The binder, a nanobody, covers a mostly helical surface of an Amycolatopsis anti-anti-sigma factor, where nonpolar side chains lie among serines, threonines and arginines.

Target: MTALRAIWTTPDPRTLRGALSGDLDQVTGDDLLTELTAQLTPGLDDVRLDCGTLGHCDSYGLSILLMIARRVRASGANLHLDERPPELERLLHQTRTLDFLTARAPAE

Starting binder: QLQLVESGGGLVQAGGSMRLSCAASGTNNFVYIGWHRQAPGKQRELVAKIVVGFPLYDDSVKGRFTISRDNTKNTVYLQMNSLKVEDTAVYYCAAILDGNMDKEYWGQGTQVTVSS

Predicted complex (target, then binder):
Amino acid sequence: MTALRAIWTTPDPRTLRGALSGDLDQVTGDDLLTELTAQLTPGLDDVRLDCGTLGHCDSYGLSILLMIARRVRASGANLHLDERPPELERLLHQTRTLDFLTARAPAE
Amino acid sequence: QLQLVESGGGLVQAGGSMRLSCAASGTNNFVYIGWHRQAPGKQRELVAKIVVGFPLYDDSVKGRFTISRDNTKNTVYLQMNSLKVEDTAVYYCAAILDGNMDKEYWGQGTQVTVSS
């Protein structure tokens, strides 16, 4: 069992970056959603989740990623899932969710 | 283990409506369940799906089609409104179960024909 950690940074004024480590599942997912939502500010163009050290991601974790994508898009920003490890890549491919997760925010 | 049976297809005039059903026997623990379609000479393409409770749509049907799920009947529906001739295709139900993401289940398909 590995607790999820997110380290939030702002590499430039319009980008929020979160480096994820640990497992994304039923135990950890709600806290990640809450933390990301608290980091969202007006004026962001991009939210980048660095998944390079993300561990296991199950179907609950996928539901959290989808909720994150919805909130990021509603704020006017684009979500990116960088450095996706093979397990995550397979999950997103099998469920055909990568395009939705990284779709550009709709123009108003 | 899991069998998917589509129904509700047929002939409909352009501008009309039709509802497809996908009855699942065996289980309802889908991480993914949804609809794909294949027109003659084209590759099979996503239409609409529910992934862990999220309805997601291809841009070509957004606003016209609605996917829904009735857990009490273990059935997924595709409500198709404002149908166009280019919606003519065989529509397939597909699913992936939680806990076995290596296996994708498909139904046999149901023909939808939209006449002008």

All complexes are modeled, so both structures and binding outcomes are predictions rather than measurements. Residues are numbered sequentially along each chain, not by an antibody scheme. Each trial mutates the template, the best binder so far.

## Trial 1

Mutations p.Phe54Arg and p.Asp98Glu replace a CDR2 ring lying against target Leu66, Met67 and Arg70 and a CDR3 carboxylate hydrogen-bonded to target Ser59. Their predicted effect is to weaken binding greatly. No reliable pose emerges; repulsion from target Arg70 may contribute.

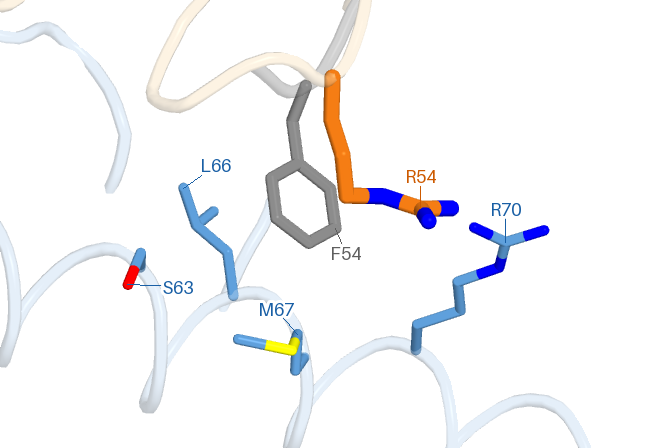
Mutation p.Phe54Arg overlaid on the template pose, with the old side chain gray, the new orange, and target Leu66, Met67 and Arg70 blue. The close-ups each come from a single predicted structure, whose polar contacts are dashed; the discussion ignores those that don't recur across predictions.

## Trial 2

Here p.Phe54Met replaces the same ring, while p.Asp102Glu lengthens the CDR3 salt-bridge partner of target Arg90. The variant is predicted to associate less readily than the template. Its placement is uncertain, and either mutation could be responsible.

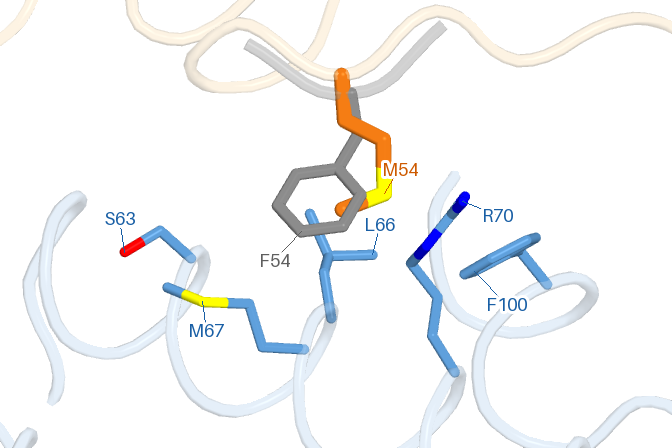
Mutation p.Phe54Met near target Leu66, Met67 and Arg70.

## Trial 3

Mutations p.Phe54Leu and p.Asp98Tyr again alter the ring and the partner of target Ser59. The modeled interaction loses strength against the template. New contacts are unresolved, but reduced packing or a lost hydrogen bond is plausible.

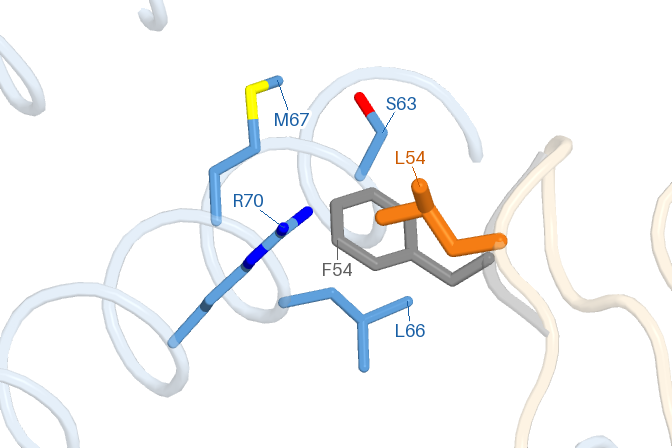
Mutation p.Phe54Leu overlaid on the template pose beside target Leu66, Met67 and Arg70.

## Trial 4

In CDR1, p.Val31Leu enlarges a residue touching target Ser59 and Thr95; in CDR3, p.Glu104Gln neutralizes the salt-bridge partner of target Arg96. This binder is expected to hold the target better and becomes the template. Leu31 additionally reaches target Leu91, Gln104 has no lasting contact, and neighboring contacts shift. Added nonpolar packing may help, although neither mutation is tested alone.

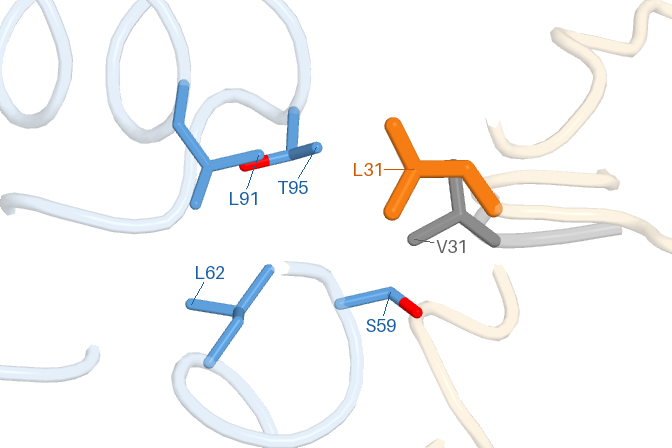
Mutation p.Val31Leu near target Ser59, Leu91 and Thr95.

## Trial 5

Mutation p.Tyr32Phe alters a CDR1 ring grazing target Thr95 and Arg96, and p.Val52Ala trims a CDR2 residue seated against target Ser59, Leu62 and Ser63. The predicted binding outlook is strongly negative. No dependable pose results; alanine may leave a gap.

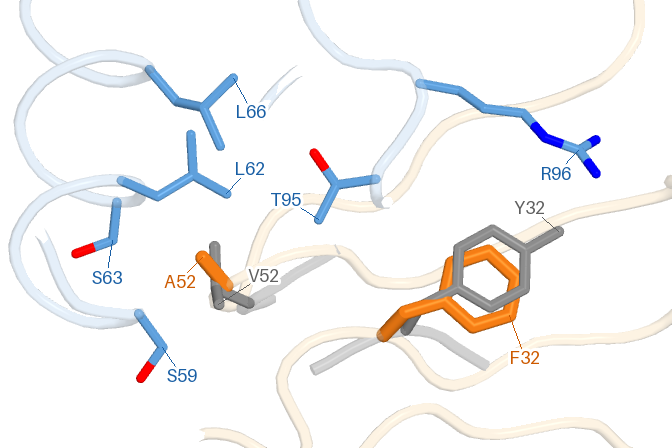
Mutations p.Val52Ala and p.Tyr32Phe near target Ser59, Leu62, Thr95 and Arg96.

## Trial 6

Alone, p.Val52Tyr puts a large ring where valine meets target Ser59, Leu62 and Ser63. Relative to the template, it sharply weakens the computed association. The geometry is uncertain, but this spot probably lacks room for tyrosine.

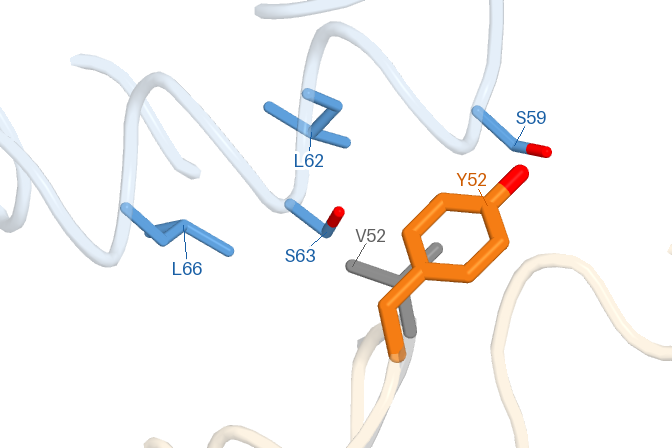
Mutation p.Val52Tyr overlaid on the template pose beside target Ser59, Leu62 and Ser63.

## Trial 7

Mutation p.Phe54Val shrinks the side chain spanning target Ser63, Leu66, Met67 and Arg70. Its effect is to cut predicted binding severely. The variant cannot be placed reliably; valine is probably too short to cover this helical patch.

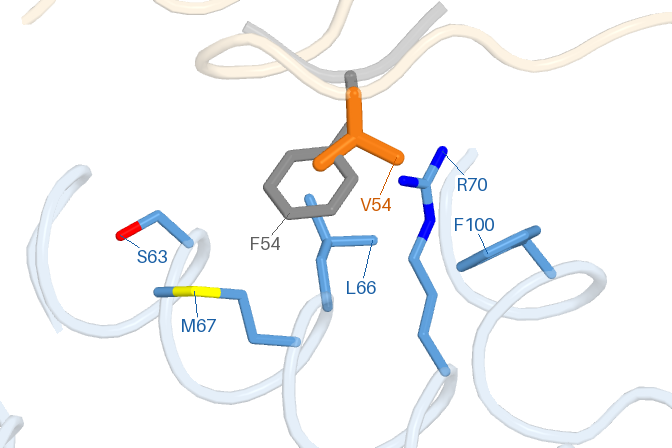
Mutation p.Phe54Val near target Leu66, Met67 and Arg70.

## Trial 8

Mutation p.Asp98Ser removes the carboxylate bonded to target Ser59. The variant is predicted to associate far less readily. Although its contacts are unresolved, the shorter, neutral serine probably cannot reproduce that hydrogen bond.

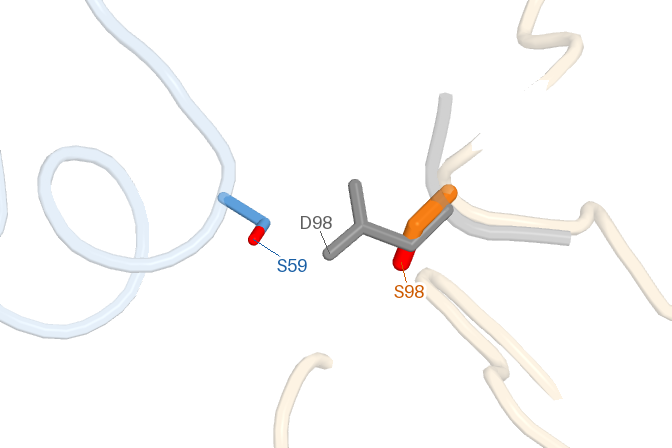
Mutation p.Asp98Ser near target Ser59.

## Trial 9

Here p.Val51Thr adds polarity to CDR2 against target Thr95 and Thr97, while p.Phe54Val removes the ring over target Leu66 and Met67. The modeled interaction loses much of its strength. No clear pose emerges, and since p.Phe54Val alone causes a large loss, threonine's effect is unknown.

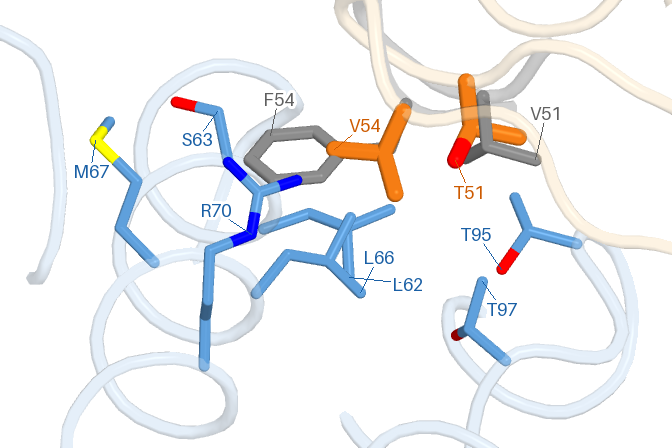
Mutations p.Phe54Val and p.Val51Thr overlaid on the template pose beside target Leu66, Met67, Thr95 and Thr97.

## Trial 10

Mutation p.Lys49Arg replaces a CDR2 lysine that rests on target Arg96 and hydrogen-bonds to the backbone of target Thr95 and Arg96. This binder is expected to hold the target far better and becomes the template. Arg49 retains only the Arg96 contacts, and binder framework Leu46 now meets that residue too. The broad guanidinium group may fit this target loop better than an amine of equal charge.

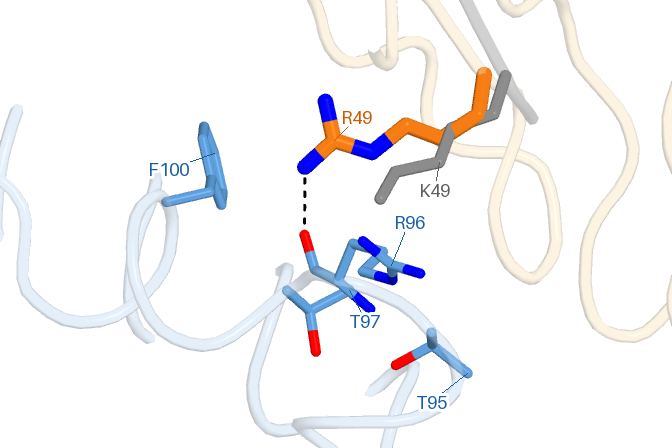
Mutation p.Lys49Arg near target Thr95, Arg96 and Thr97.

## Trial 11

Mutation p.Arg49Lys restores lysine beside target Arg96, and p.Leu56Phe enlarges a CDR2 residue touching target Phe100. The computed outlook for binding is much poorer. Phe56 adds target Leu66 and Thr97 to its contacts, but binder Leu46 leaves target Arg96. Losing arginine probably outweighs any added packing.

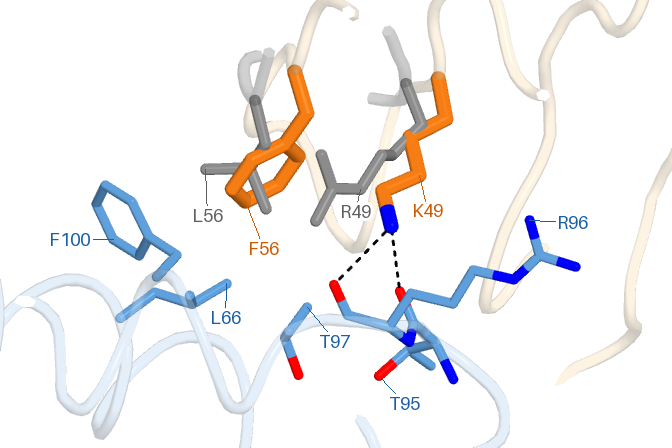
Mutations p.Arg49Lys and p.Leu56Phe near target Leu66, Arg96 and Phe100.

## Trial 12

Here p.Arg49Lys, beside target Arg96, accompanies p.Met101Ile in CDR3, where methionine touches target Arg90 and Leu91 and bonds through its backbone to target Gln94. Together they greatly weaken the predicted association. Ile101 keeps those contacts and also leans on Gln94, while binder Leu46 again disengages, making lysine the likelier cause.

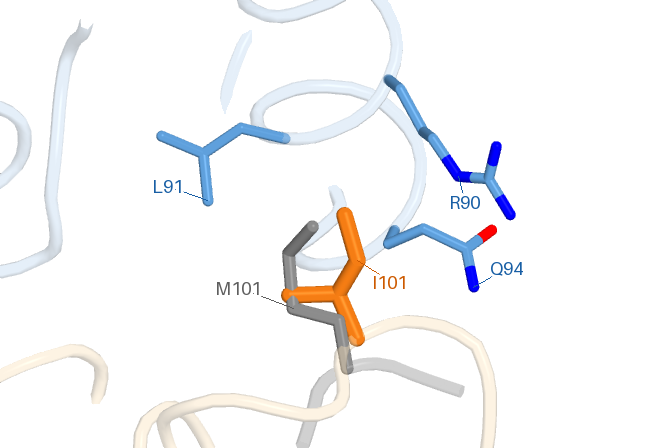
Mutation p.Met101Ile near target Arg90, Leu91 and Gln94.

## Trial 13

Mutations p.Tyr32Phe and p.Arg49Lys change residues touching target Thr95 and Arg96, respectively. Their effect is a large drop in predicted binding. Phe32 still meets Thr95, but binder Met101 loses its hydrogen bond to target Gln94. Lysine could again account for the drop, leaving the tyrosine hydroxyl's role open.

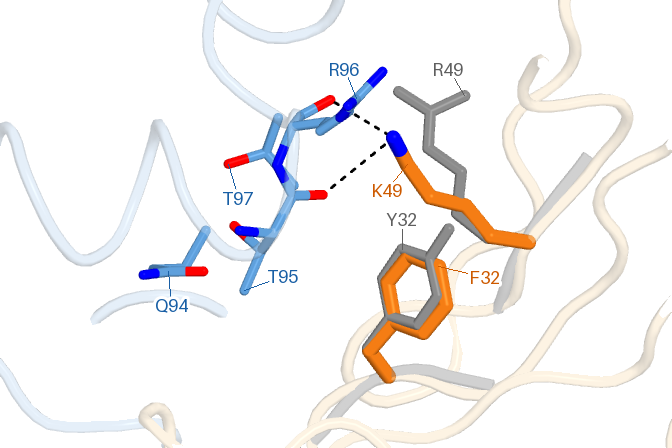
Mutations p.Arg49Lys and p.Tyr32Phe near target Gln94, Thr95 and Arg96.

## Trial 14

Mutation p.Gln104Glu returns a charge to a position lacking a stable target partner. The variant is predicted to associate about as readily as the template, which is retained. The salt bridge to target Arg96 returns and nearby contacts form, but binder Arg49 no longer rests on that residue. These changes may cancel out.

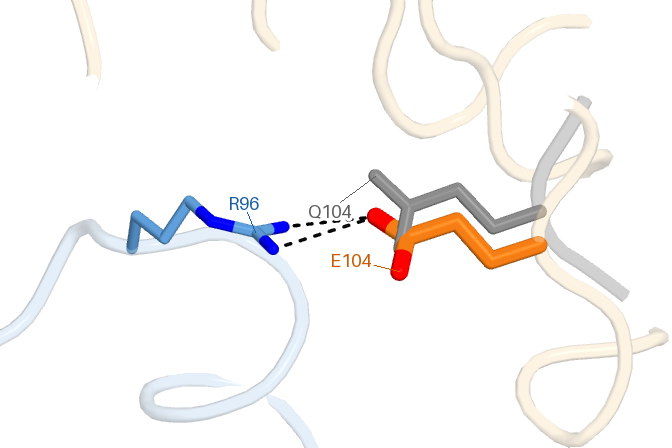
Mutation p.Gln104Glu near target Arg96.

## Trial 15

Mutations p.Val52Thr and p.Leu56Tyr add hydroxyls, the first beside target Ser59 and Ser63, the second beside target Phe100. The modeled interaction is far weaker than the template's. The pose is unreliable, but burying either polar group could be costly.

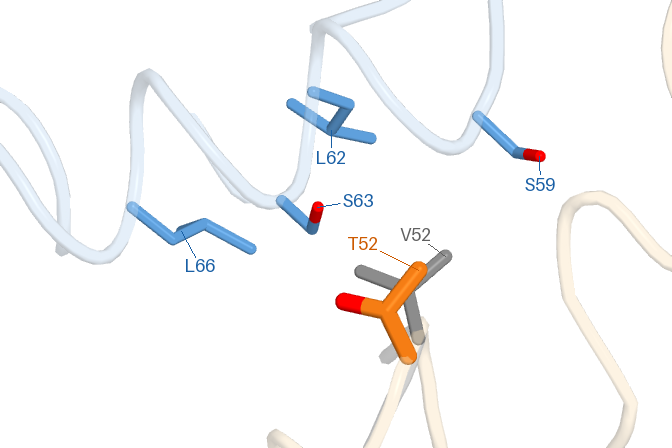
Mutation p.Val52Thr near target Ser59, Leu62 and Ser63.

## Trial 16

Mutation p.Arg49Asp reverses the charge facing the backbone of target Arg96, and p.Asp98Asn neutralizes the partner of target Ser59. This binder is expected to hold the target far less well. Its contacts are uncertain, though aspartate's side chain cannot donate arginine's hydrogen bond, and both polar links may suffer.

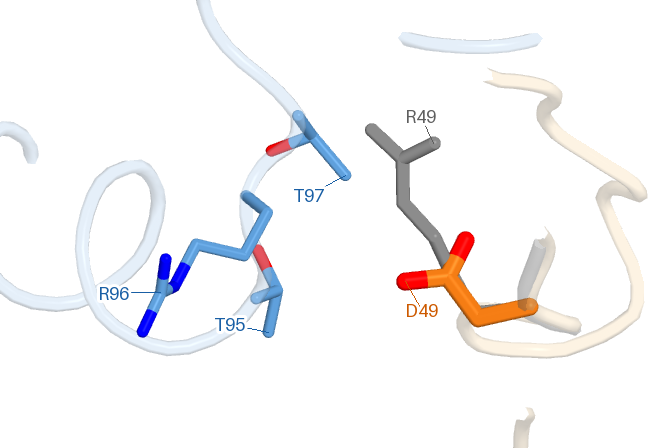
Mutation p.Arg49Asp overlaid on the template pose beside target Thr95, Arg96 and Thr97.

## Trial 17

Here p.Phe54Glu replaces the ring covering target Leu66 and Met67, and p.Ile96Thr alters a CDR3 residue that brushes target Gln94. The predicted outlook is strongly unfavorable. No trustworthy pose emerges; a carboxylate on the nonpolar patch is the likelier cause.

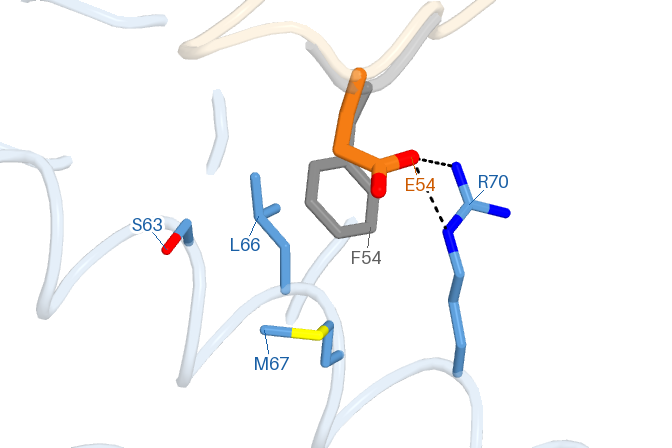
Mutation p.Phe54Glu near target Leu66, Met67 and Arg70.

## Trial 18

Mutation p.Leu31Val shortens a residue touching target Ser59, Leu91 and Thr95, while p.Met101Ile introduces branching beside target Arg90, Leu91 and Gln94. The pair strengthens the computed association and is kept. Val31 touches only target Thr95, Ile101 adds packing against target Gln94, and binder Tyr32 and Gln104 engage target Arg96. The less flexible isoleucine may fit better, although the two contributions are not separated.

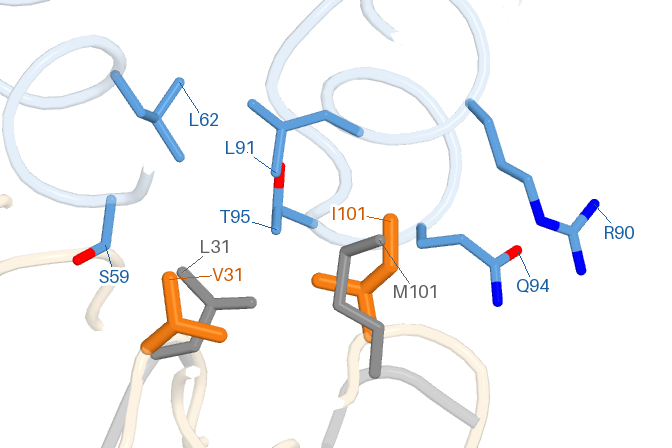
Mutations p.Met101Ile and p.Leu31Val near target Arg90, Leu91, Gln94 and Thr95.

## The resulting design

The best design overall carries p.Lys49Arg, p.Met101Ile and p.Glu104Gln and is predicted to bind far better than the starting binder.

Final binder: QLQLVESGGGLVQAGGSMRLSCAASGTNNFVYIGWHRQAPGKQRELVARIVVGFPLYDDSVKGRFTISRDNTKNTVYLQMNSLKVEDTAVYYCAAILDGNIDKQYWGQGTQVTVSS

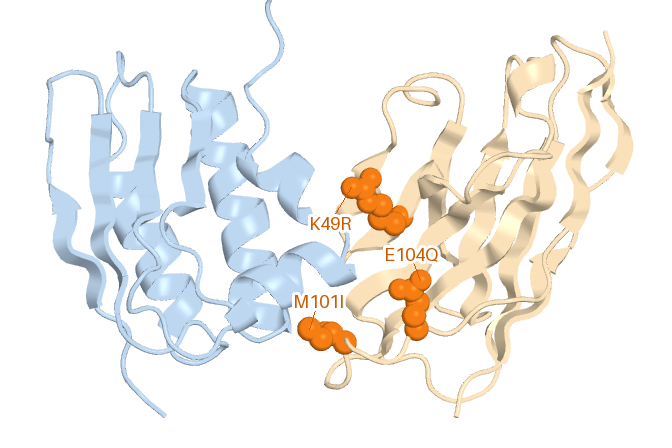
The final complex, with the target pale blue, the binder pale orange, and side chains differing from the start as orange spheres.

The predictions favor arginine at binder position 49 against the target's Arg96 loop, phenylalanine at 54 across target Leu66, Met67 and Arg70, compact nonpolar valine at 52, and aspartate at 98 to bond with target Ser59. Single mutations support each preference. Less firmly, they favor binder Ile101 together with Val31, along the target helix bearing Leu91 and Thr95. Binder Asp102 retains its salt bridge to target Arg90, while position 104 accepts glutamine or glutamate.

The modeled results argue against lysine at binder position 49, a bulky ring at 52, a small side chain at 54 and serine at 98. Every tested variant replacing Val52, Phe54 or Asp98 is predicted to bind less well, so even conservative changes there deserve caution.